Interviewer: The target is a tetratricopeptide repeat protein from Streptomycetaceae.

Its sequence: MRDAEDIDVRGRLHTARELLAEGREREAAELVEYVLAHRTGLPAEDMAGSCGLSARLLALRGEQVRAGLLADLAVWLARSGTPGPCQARAFLDRAHTLHLLGDCEQALACLRTARELAPGHVPAPAPWEEPAQAS

The starting minibinder: DEEEEKAEEELEKEDKPAFETIYDILIKFILKFGPEDLKSLDKKLRKELRKEFTDPAIKDNPDVIEFIKNMIKKLKKQ

Backbone model:
Amino acid sequence: MRDAEDIDVRGRLHTARELLAEGREREAAELVEYVLAHRTGLPAEDMAGSCGLSARLLALRGEQVRAGLLADLAVWLARSGTPGPCQARAFLDRAHTLHLLGDCEQALACLRTARELAPGHVPAPAPWEEPAQAS
Amino acid sequence: DEEEEKAEEELEKEDKPAFETIYDILIKFILKFGPEDLKSLDKKLRKELRKEFTDPAIKDNPDVIEFIKNMIKKLKKQ
């Protein structure tokens, strides 16, 4: 039924997240833009992942309004998917986005929600999380 | 006139579920508009959404309406 491109969407998103972790932002953005350009027929979970990662990349470019809106949409789309890891990832993406936009309180709230949704799947505290006293 | 109407009919012939159509419109608007254009989005979004708000699948879905209202509220605060 699905061709190799449909399976490849999740692979492309995984690769884009690894590229972003390595600081290779342009390459990550190209993969996410490809996925979003071919979004017709994507399951809600994959579309949510694409929006969430795009939000983080837009925030890194200083595109504050777009980044915030896509992060919100990612969480909304993830509500249609399987509870747990998909929703937690959307909240994680929103947390990173909000942190980059300077909304540290909402970023921490999103991290907390992600941990409640998938306690074993949320990584160690983000580097920006430890200085909670900065608030 | 007939060419414009035919092009519009071809777009309407695309077989998409109503919810996926709304998300596609939202994604296109978010990705397409710059910050200044997002503040003027009220007129363009209202024109596009006027058709969608009369669709029962969208008009009767309070979660979609609430998301759009919150998005517009955020845009007006910026």

All structures and binding outcomes here are computed predictions, not laboratory measurements.

Tell me if the first candidate, with the binder replacements D24N+I30V+F67Y+K74R, compromises binding.

Designer: Yes, predicted binding is compromised. Binder helix 2 loses a negative charge at position 24 and some bulk at 30, while helix 5 gains a hydroxyl at 67 and a larger basic group at 74. Neither this candidate nor the start docks reliably, so contacts cannot explain the decline.

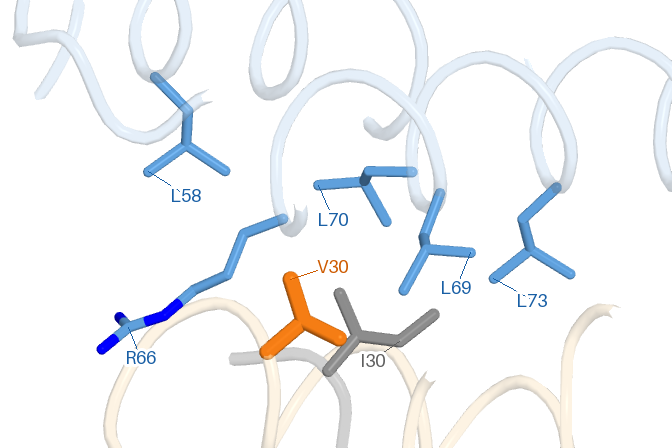
I30V, with the old side chain gray, the new one orange, and target Leu58, Arg66, Leu69, Leu70 and Leu73 blue. Each close-up shows one of several predicted models, with close polar atoms joined by dashes; the text goes by what most predictions agree on, which may be fewer bonds.

Interviewer: Does L31M+L38V give the target a stronger partner than the starting design?

Designer: No, an equivalent one in the prediction. The flexible Met31, on binder helix 2, only grazes target Leu36, Ser54, Arg66 and Leu70, and the smaller Val38, on helix 3, finds no lasting contact. Neither replacement is kept.

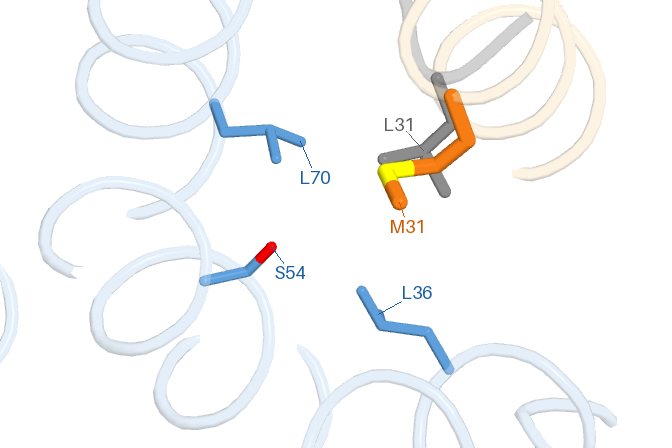
L31M beside target Leu36, Ser54 and Leu70.

Interviewer: Up, down or flat: how does L38D affect binding?

Designer: Down, as modelled. A hydrophobic leucine in binder helix 3 becomes a short, charged aspartate. Aspartate is costly to bury and might unsettle the fold, but there is no dependable docking to support that inference.

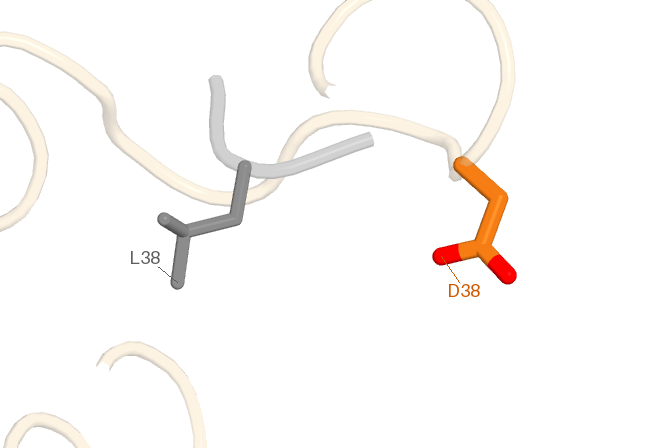
L38D, with the old binder overlaid on the new pose and no target residue near enough to draw.

Interviewer: Does L31H+K32L+F67S+K74Y weaken the interaction?

Designer: Yes, the computed interaction weakens. Two hydrophobic residues turn polar and two lysines lose their charge, one of each in binder helices 2 and 5. The binder's placement remains uncertain, and no single replacement can be blamed.

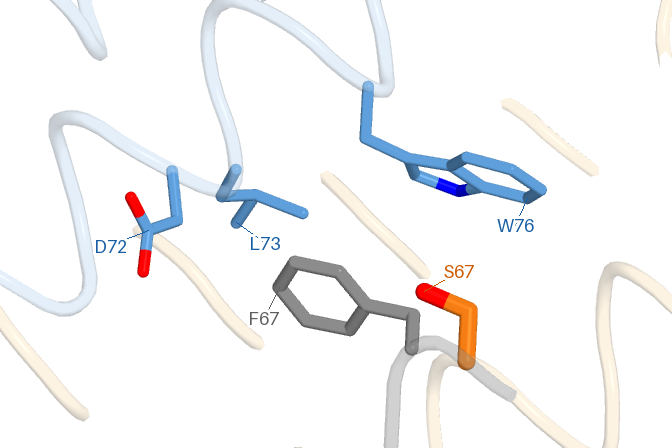
F67S beside target Asp72, Leu73 and Trp76.

Interviewer: Classify the effect of L38I+D63K on affinity: enhancing, neutral or detrimental?

Designer: Neutral for predicted affinity. Binder position 38 stays hydrophobic with different branching, and position 63, on helix 5, reverses its charge. The pair yields no clear binding arrangement, so the start remains the best design so far.

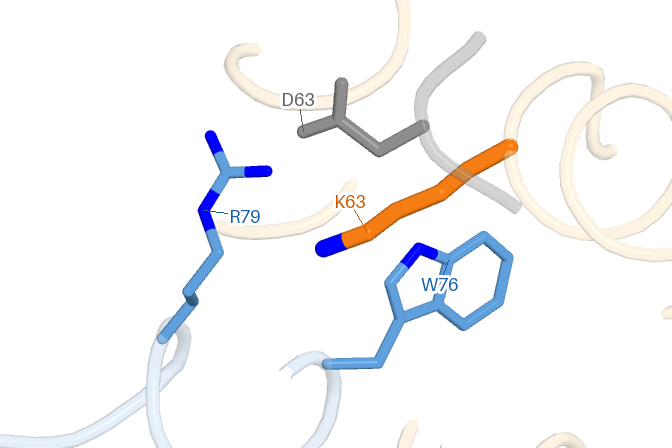
D63K beside target Trp76 and Arg79.

Interviewer: Tell me if D24Y+L75M compromises binding.

Designer: Yes, binding is expected to suffer. A bulky aromatic replaces an acid on binder helix 2, and a more flexible methionine replaces a leucine on helix 5. There are no trustworthy contacts, before or after, to show which matters.

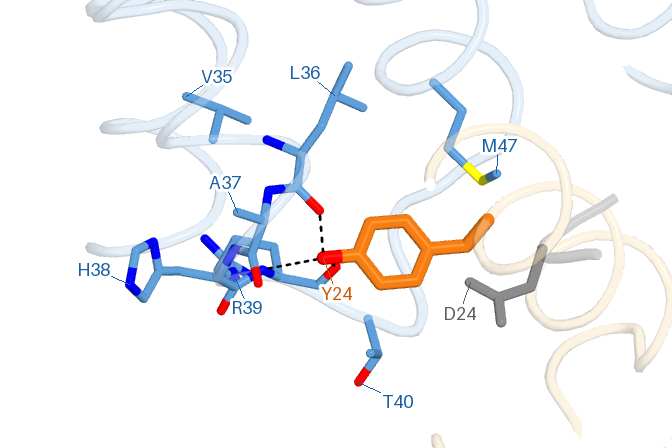
D24Y among target residues including Leu36, His38, Arg39 and Met47.

Interviewer: Does Y23F+I30L+G34A+M71Q make a stronger partner than the best design so far?

Designer: No, a weaker one, by prediction. The two replacements in binder helix 2 are conservative, while Ala34 restricts a loop and Gln71 makes helix 5 more polar. With the docking unresolved, their effects cannot be separated.

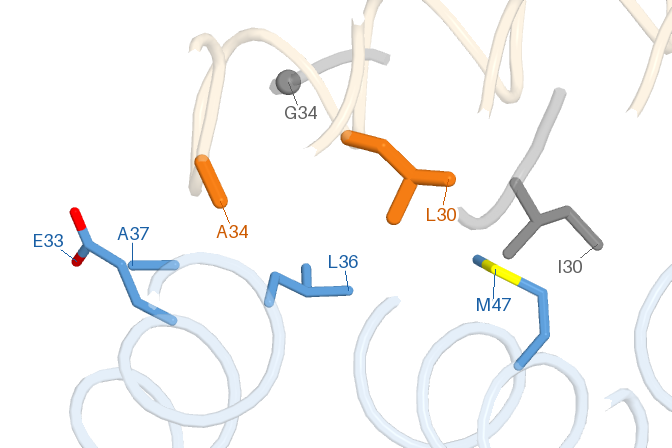
I30L+G34A near target Glu33, Leu36, Ala37 and Met47, with the old binder overlaid on the new pose.

Interviewer: Is binding up, down or flat with L31T+G34V+L38N+D63L?

Designer: Predicted binding is down. Leucines in binder helices 2 and 3 become polar, the loop glycine becomes a branched valine, and an acid on helix 5 becomes hydrophobic. Lost packing or loop freedom could contribute, though the complex is too uncertain to tell.

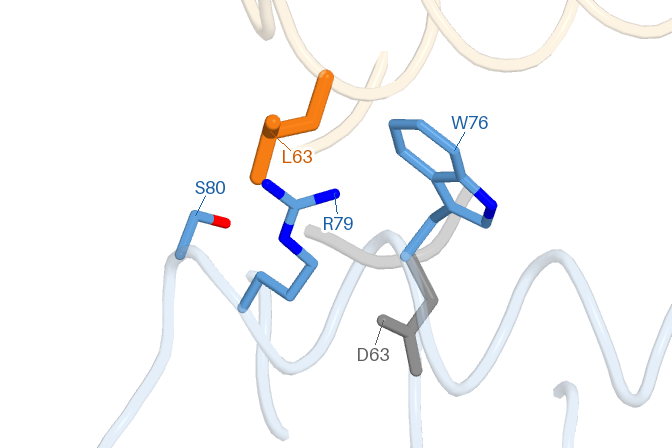
D63L near target Trp76, Arg79 and Ser80, with the old binder overlaid on the new pose.

Interviewer: Does Y23R+I27V weaken the interaction?

Designer: No, the modelled interaction is essentially unaffected. These positions lie a turn apart on binder helix 2, where an aromatic gives way to a positive charge and an isoleucine shrinks. The binder still has no settled position, so the tie says little about what an established interface would tolerate.

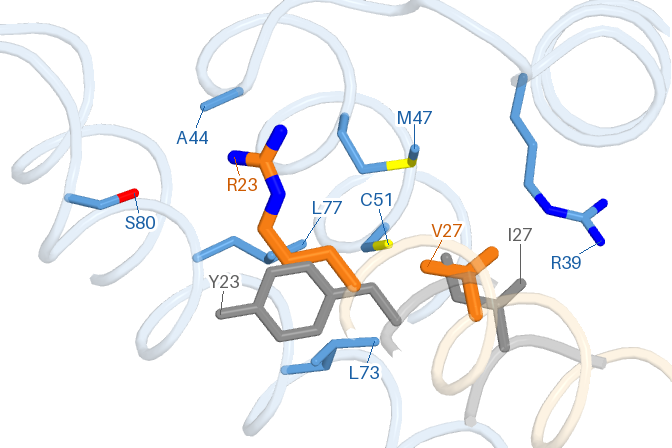
Y23R+I27V among target residues including Arg39, Met47, Cys51 and Leu77.

Interviewer: Is G34Y+D63I+F67R+M71V enhancing, neutral or detrimental?

Designer: Detrimental to computed affinity. The binder's loop gains a large ring, while helix 5 loses an acid, trades an aromatic for arginine and shortens a hydrophobic side chain. No reliable contacts explain the loss. Each candidate replacing Gly34 fares worse, but always with other replacements alongside.

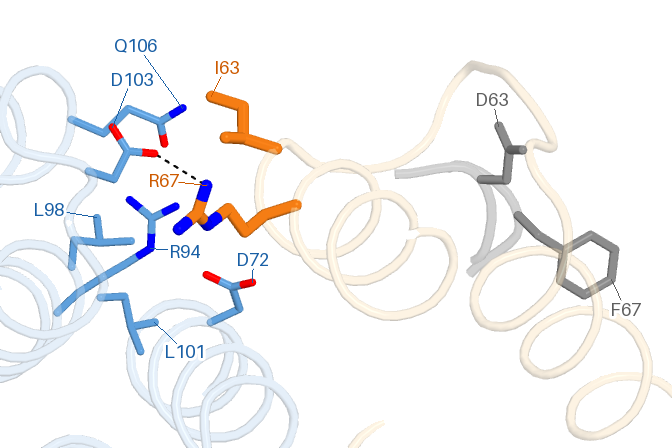
D63I+F67R near target Asp72, Arg94, Leu98 and Leu101, with the old binder overlaid on the new pose.

Interviewer: Tell me if K32V compromises binding.

Designer: No, predicted binding is about the same. Exchanging this lysine at the end of binder helix 2 for a small hydrophobic residue is not enough to define how the binder docks. The start remains the best design so far.

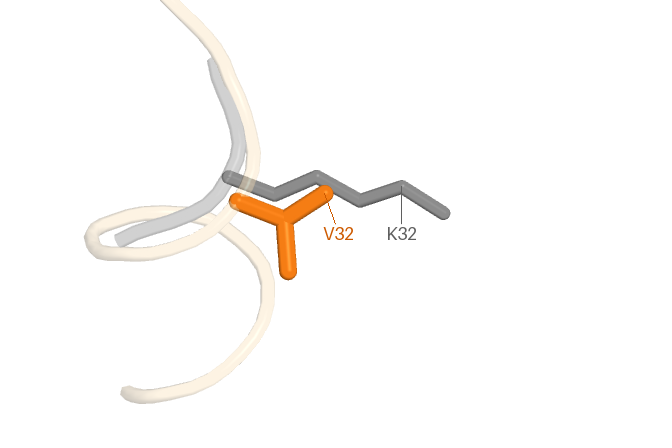
K32V, with no target residue near enough to draw.

Interviewer: Does D24F+L38I give the target a stronger partner?

Designer: No, the prediction is a weaker one. Binder helix 2 trades an acid for a hydrophobic ring, and helix 3 changes conservatively. L38I also appears in a neutral candidate, whereas every candidate lacking Asp24 declines. That casts suspicion on losing the acid, although these uncertain complexes cannot confirm it.

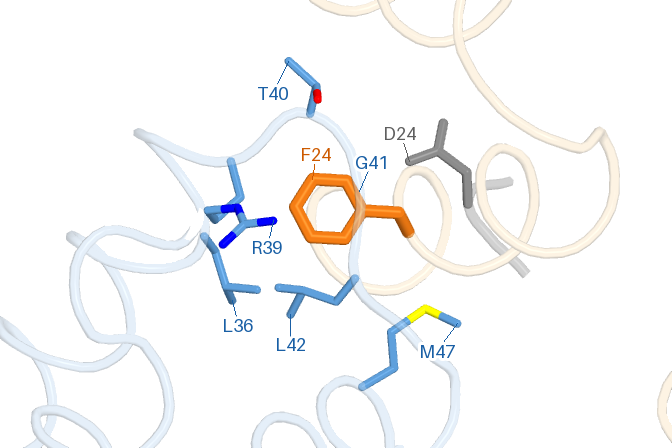
D24F among target residues including Leu36, Arg39, Leu42 and Met47.

Interviewer: Up, down or flat for Y23P+F33L+D63E+M71L?

Designer: Flat, as computed, although contacts now emerge. Pro23 on binder helix 2 rests against target Leu77, and Leu33 in the loop against target Arg66. On helix 5, Glu63 has a backbone hydrogen bond with target Trp76, and Leu71 meets target Leu69. Proline tends to disrupt helices, which might offset any gain. None of these is kept.

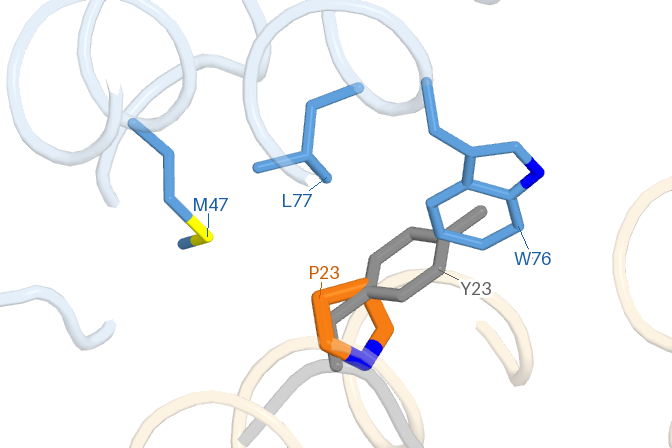
Y23P beside target Met47, Trp76 and Leu77.

Interviewer: Does L26F+I30L weaken the interaction?

Designer: No, the predicted interaction tightens. Where the start has no dependable placement, binder helix 2 now sets Phe26 against target Leu73, and Leu30 against target Arg66 and Leu70. A larger ring and a differently branched side chain plausibly fit this leucine-rich surface better, and leucine also favors helices more than isoleucine does.

I30L appears in an earlier, weaker candidate too, so it guarantees no gain, and neither replacement gets sole credit. Both carry forward in the best design so far.

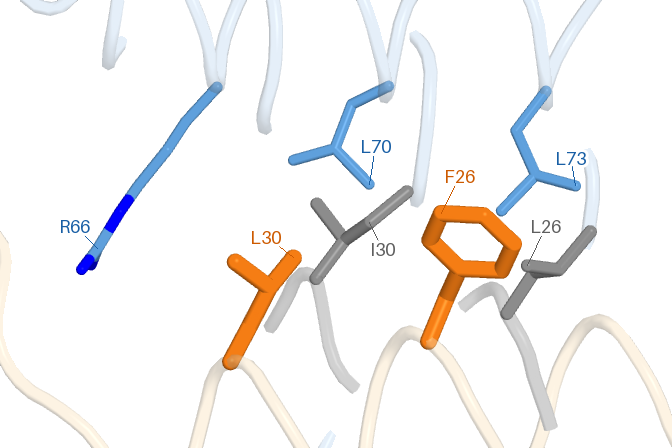
L26F+I30L near target Arg66, Leu70 and Leu73, with the old binder overlaid on the new pose.

Interviewer: Classify T21I+Y23F+I27V+L31V, added to that design: enhancing, neutral or detrimental?

Designer: Enhancing for predicted affinity. All four sit on binder helix 2. Tyr23 lies against target Arg39, Met47, Cys51 and Leu77 and hydrogen bonds to target Ser50. Phe23 gives up that bond, keeps the other contacts and adds target Leu36 and Leu42, suggesting that this largely hydrophobic pocket can do without the hydroxyl.

Binder Val27 retains the isoleucine's contacts with target Leu36 and Arg39. Where Leu31 only brushes target Leu36, Val31 settles against it and against target Ser54 and Leu70, so the shorter side chains may let the helix sit closer. Position 21 has no persistent contact either way.

Elsewhere, binder Leu30 shifts its packing from target Arg66 to Leu69, and binder Phe33 picks up target Glu33 and Leu57. The gain belongs to the group, and all four are kept.

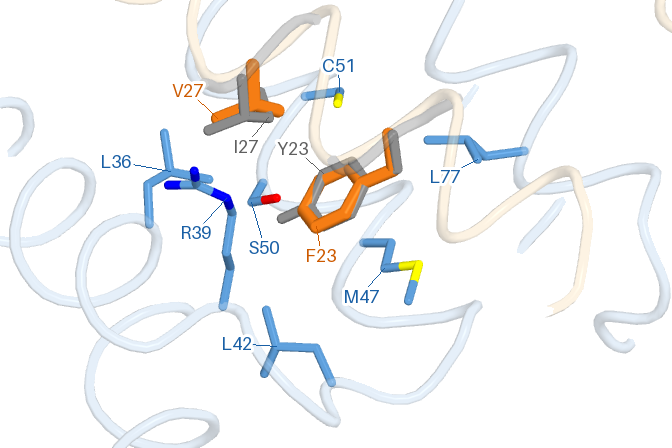
Y23F+I27V among target Leu36, Arg39, Leu42, Met47, Ser50, Cys51 and Leu77.

Interviewer: Tell me if adding K32F compromises binding.

Designer: It doesn't; it greatly strengthens predicted binding, and it is kept. Lys32, at the end of binder helix 2, has a backbone hydrogen bond with target Arg66. Phe32 instead lies against target Glu33, Leu36 and Ala37. The ring probably covers nonpolar surface on that helix, including the carbon stem of the glutamate.

The gain comes despite several losses: binder Phe26 leaves target Leu73, Val31 leaves target Ser54, and Leu30 loses a backbone hydrogen bond with target Arg66. Binder Lys74 also approaches the like-charged target Arg94. As the only replacement, K32F earns the credit. The neutral K32V may lack the reach, but it sits in the starting design, so size and context cannot be disentangled.

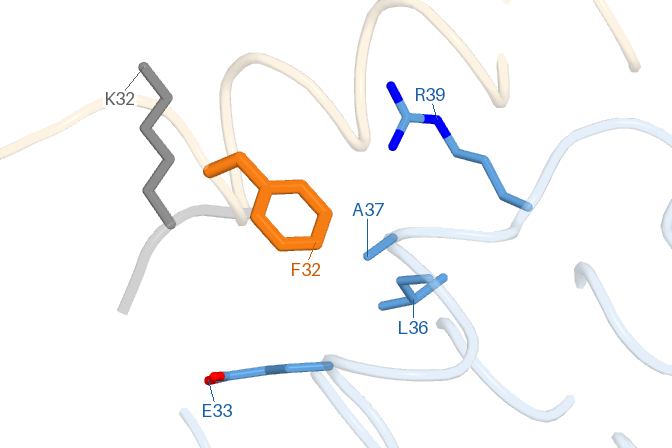
K32F near target Glu33, Leu36, Ala37 and Arg39, with the old binder overlaid on the new pose.

Interviewer: Which design is best overall?

Designer: The one carrying T21I+Y23F+L26F+I27V+I30L+L31V+K32F, all in helix 2. It is predicted to bind far better than the start, with a confidently modelled interface.

Its sequence: DEEEEKAEEELEKEDKPAFEIIFDIFVKFLVFFGPEDLKSLDKKLRKELRKEFTDPAIKDNPDVIEFIKNMIKKLKKQ

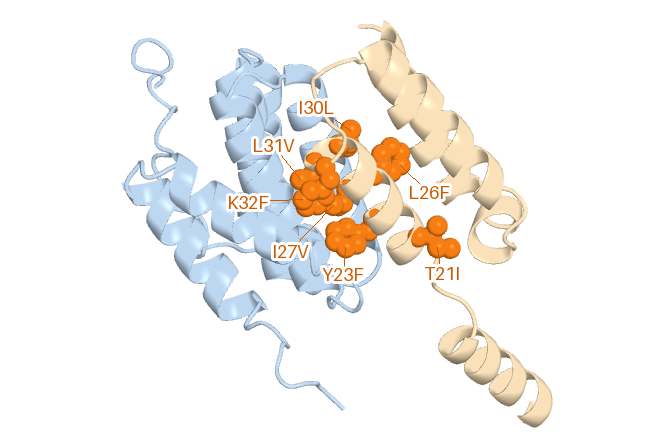
The whole final complex, with the target pale blue, the binder pale orange and side chains that differ from the start as orange spheres.

Interviewer: What does this target want from a binder?

Designer: The predictions favor a hydrophobic helix face with aromatics toward both ends. At one end, binder Phe19 and Phe23 share target Met47 and Leu77, while Phe19 and Ile22 meet target Trp76. At the other, Phe32 covers target Glu33, Leu36 and Ala37, the best-supported single choice. Between them, aliphatic side chains at binder positions 27, 30 and 31 cover target Leu36, Leu69 and Leu70.

Binder helix 5 supplies a second hydrophobic strip, with Val64 and Phe67 on target Trp76, Phe67 also on target Leu73, and Met71 and Leu75 on target Leu69. Binder Leu38 and Gln78 rest on target Val65.

Complementary charges accompany this packing. Binder Asp24, Glu36 and Lys74 form salt bridges with target Arg39, Arg66 and Asp72, respectively, and the binder loop at Phe33 and Gly34 makes backbone hydrogen bonds with target Arg66.

The predictions argue against aspartate at binder position 38. More tentatively, since those replacements come in groups and dock uncertainly, they favor keeping the acid at 24, the glycine at 34 and the phenylalanine at 67.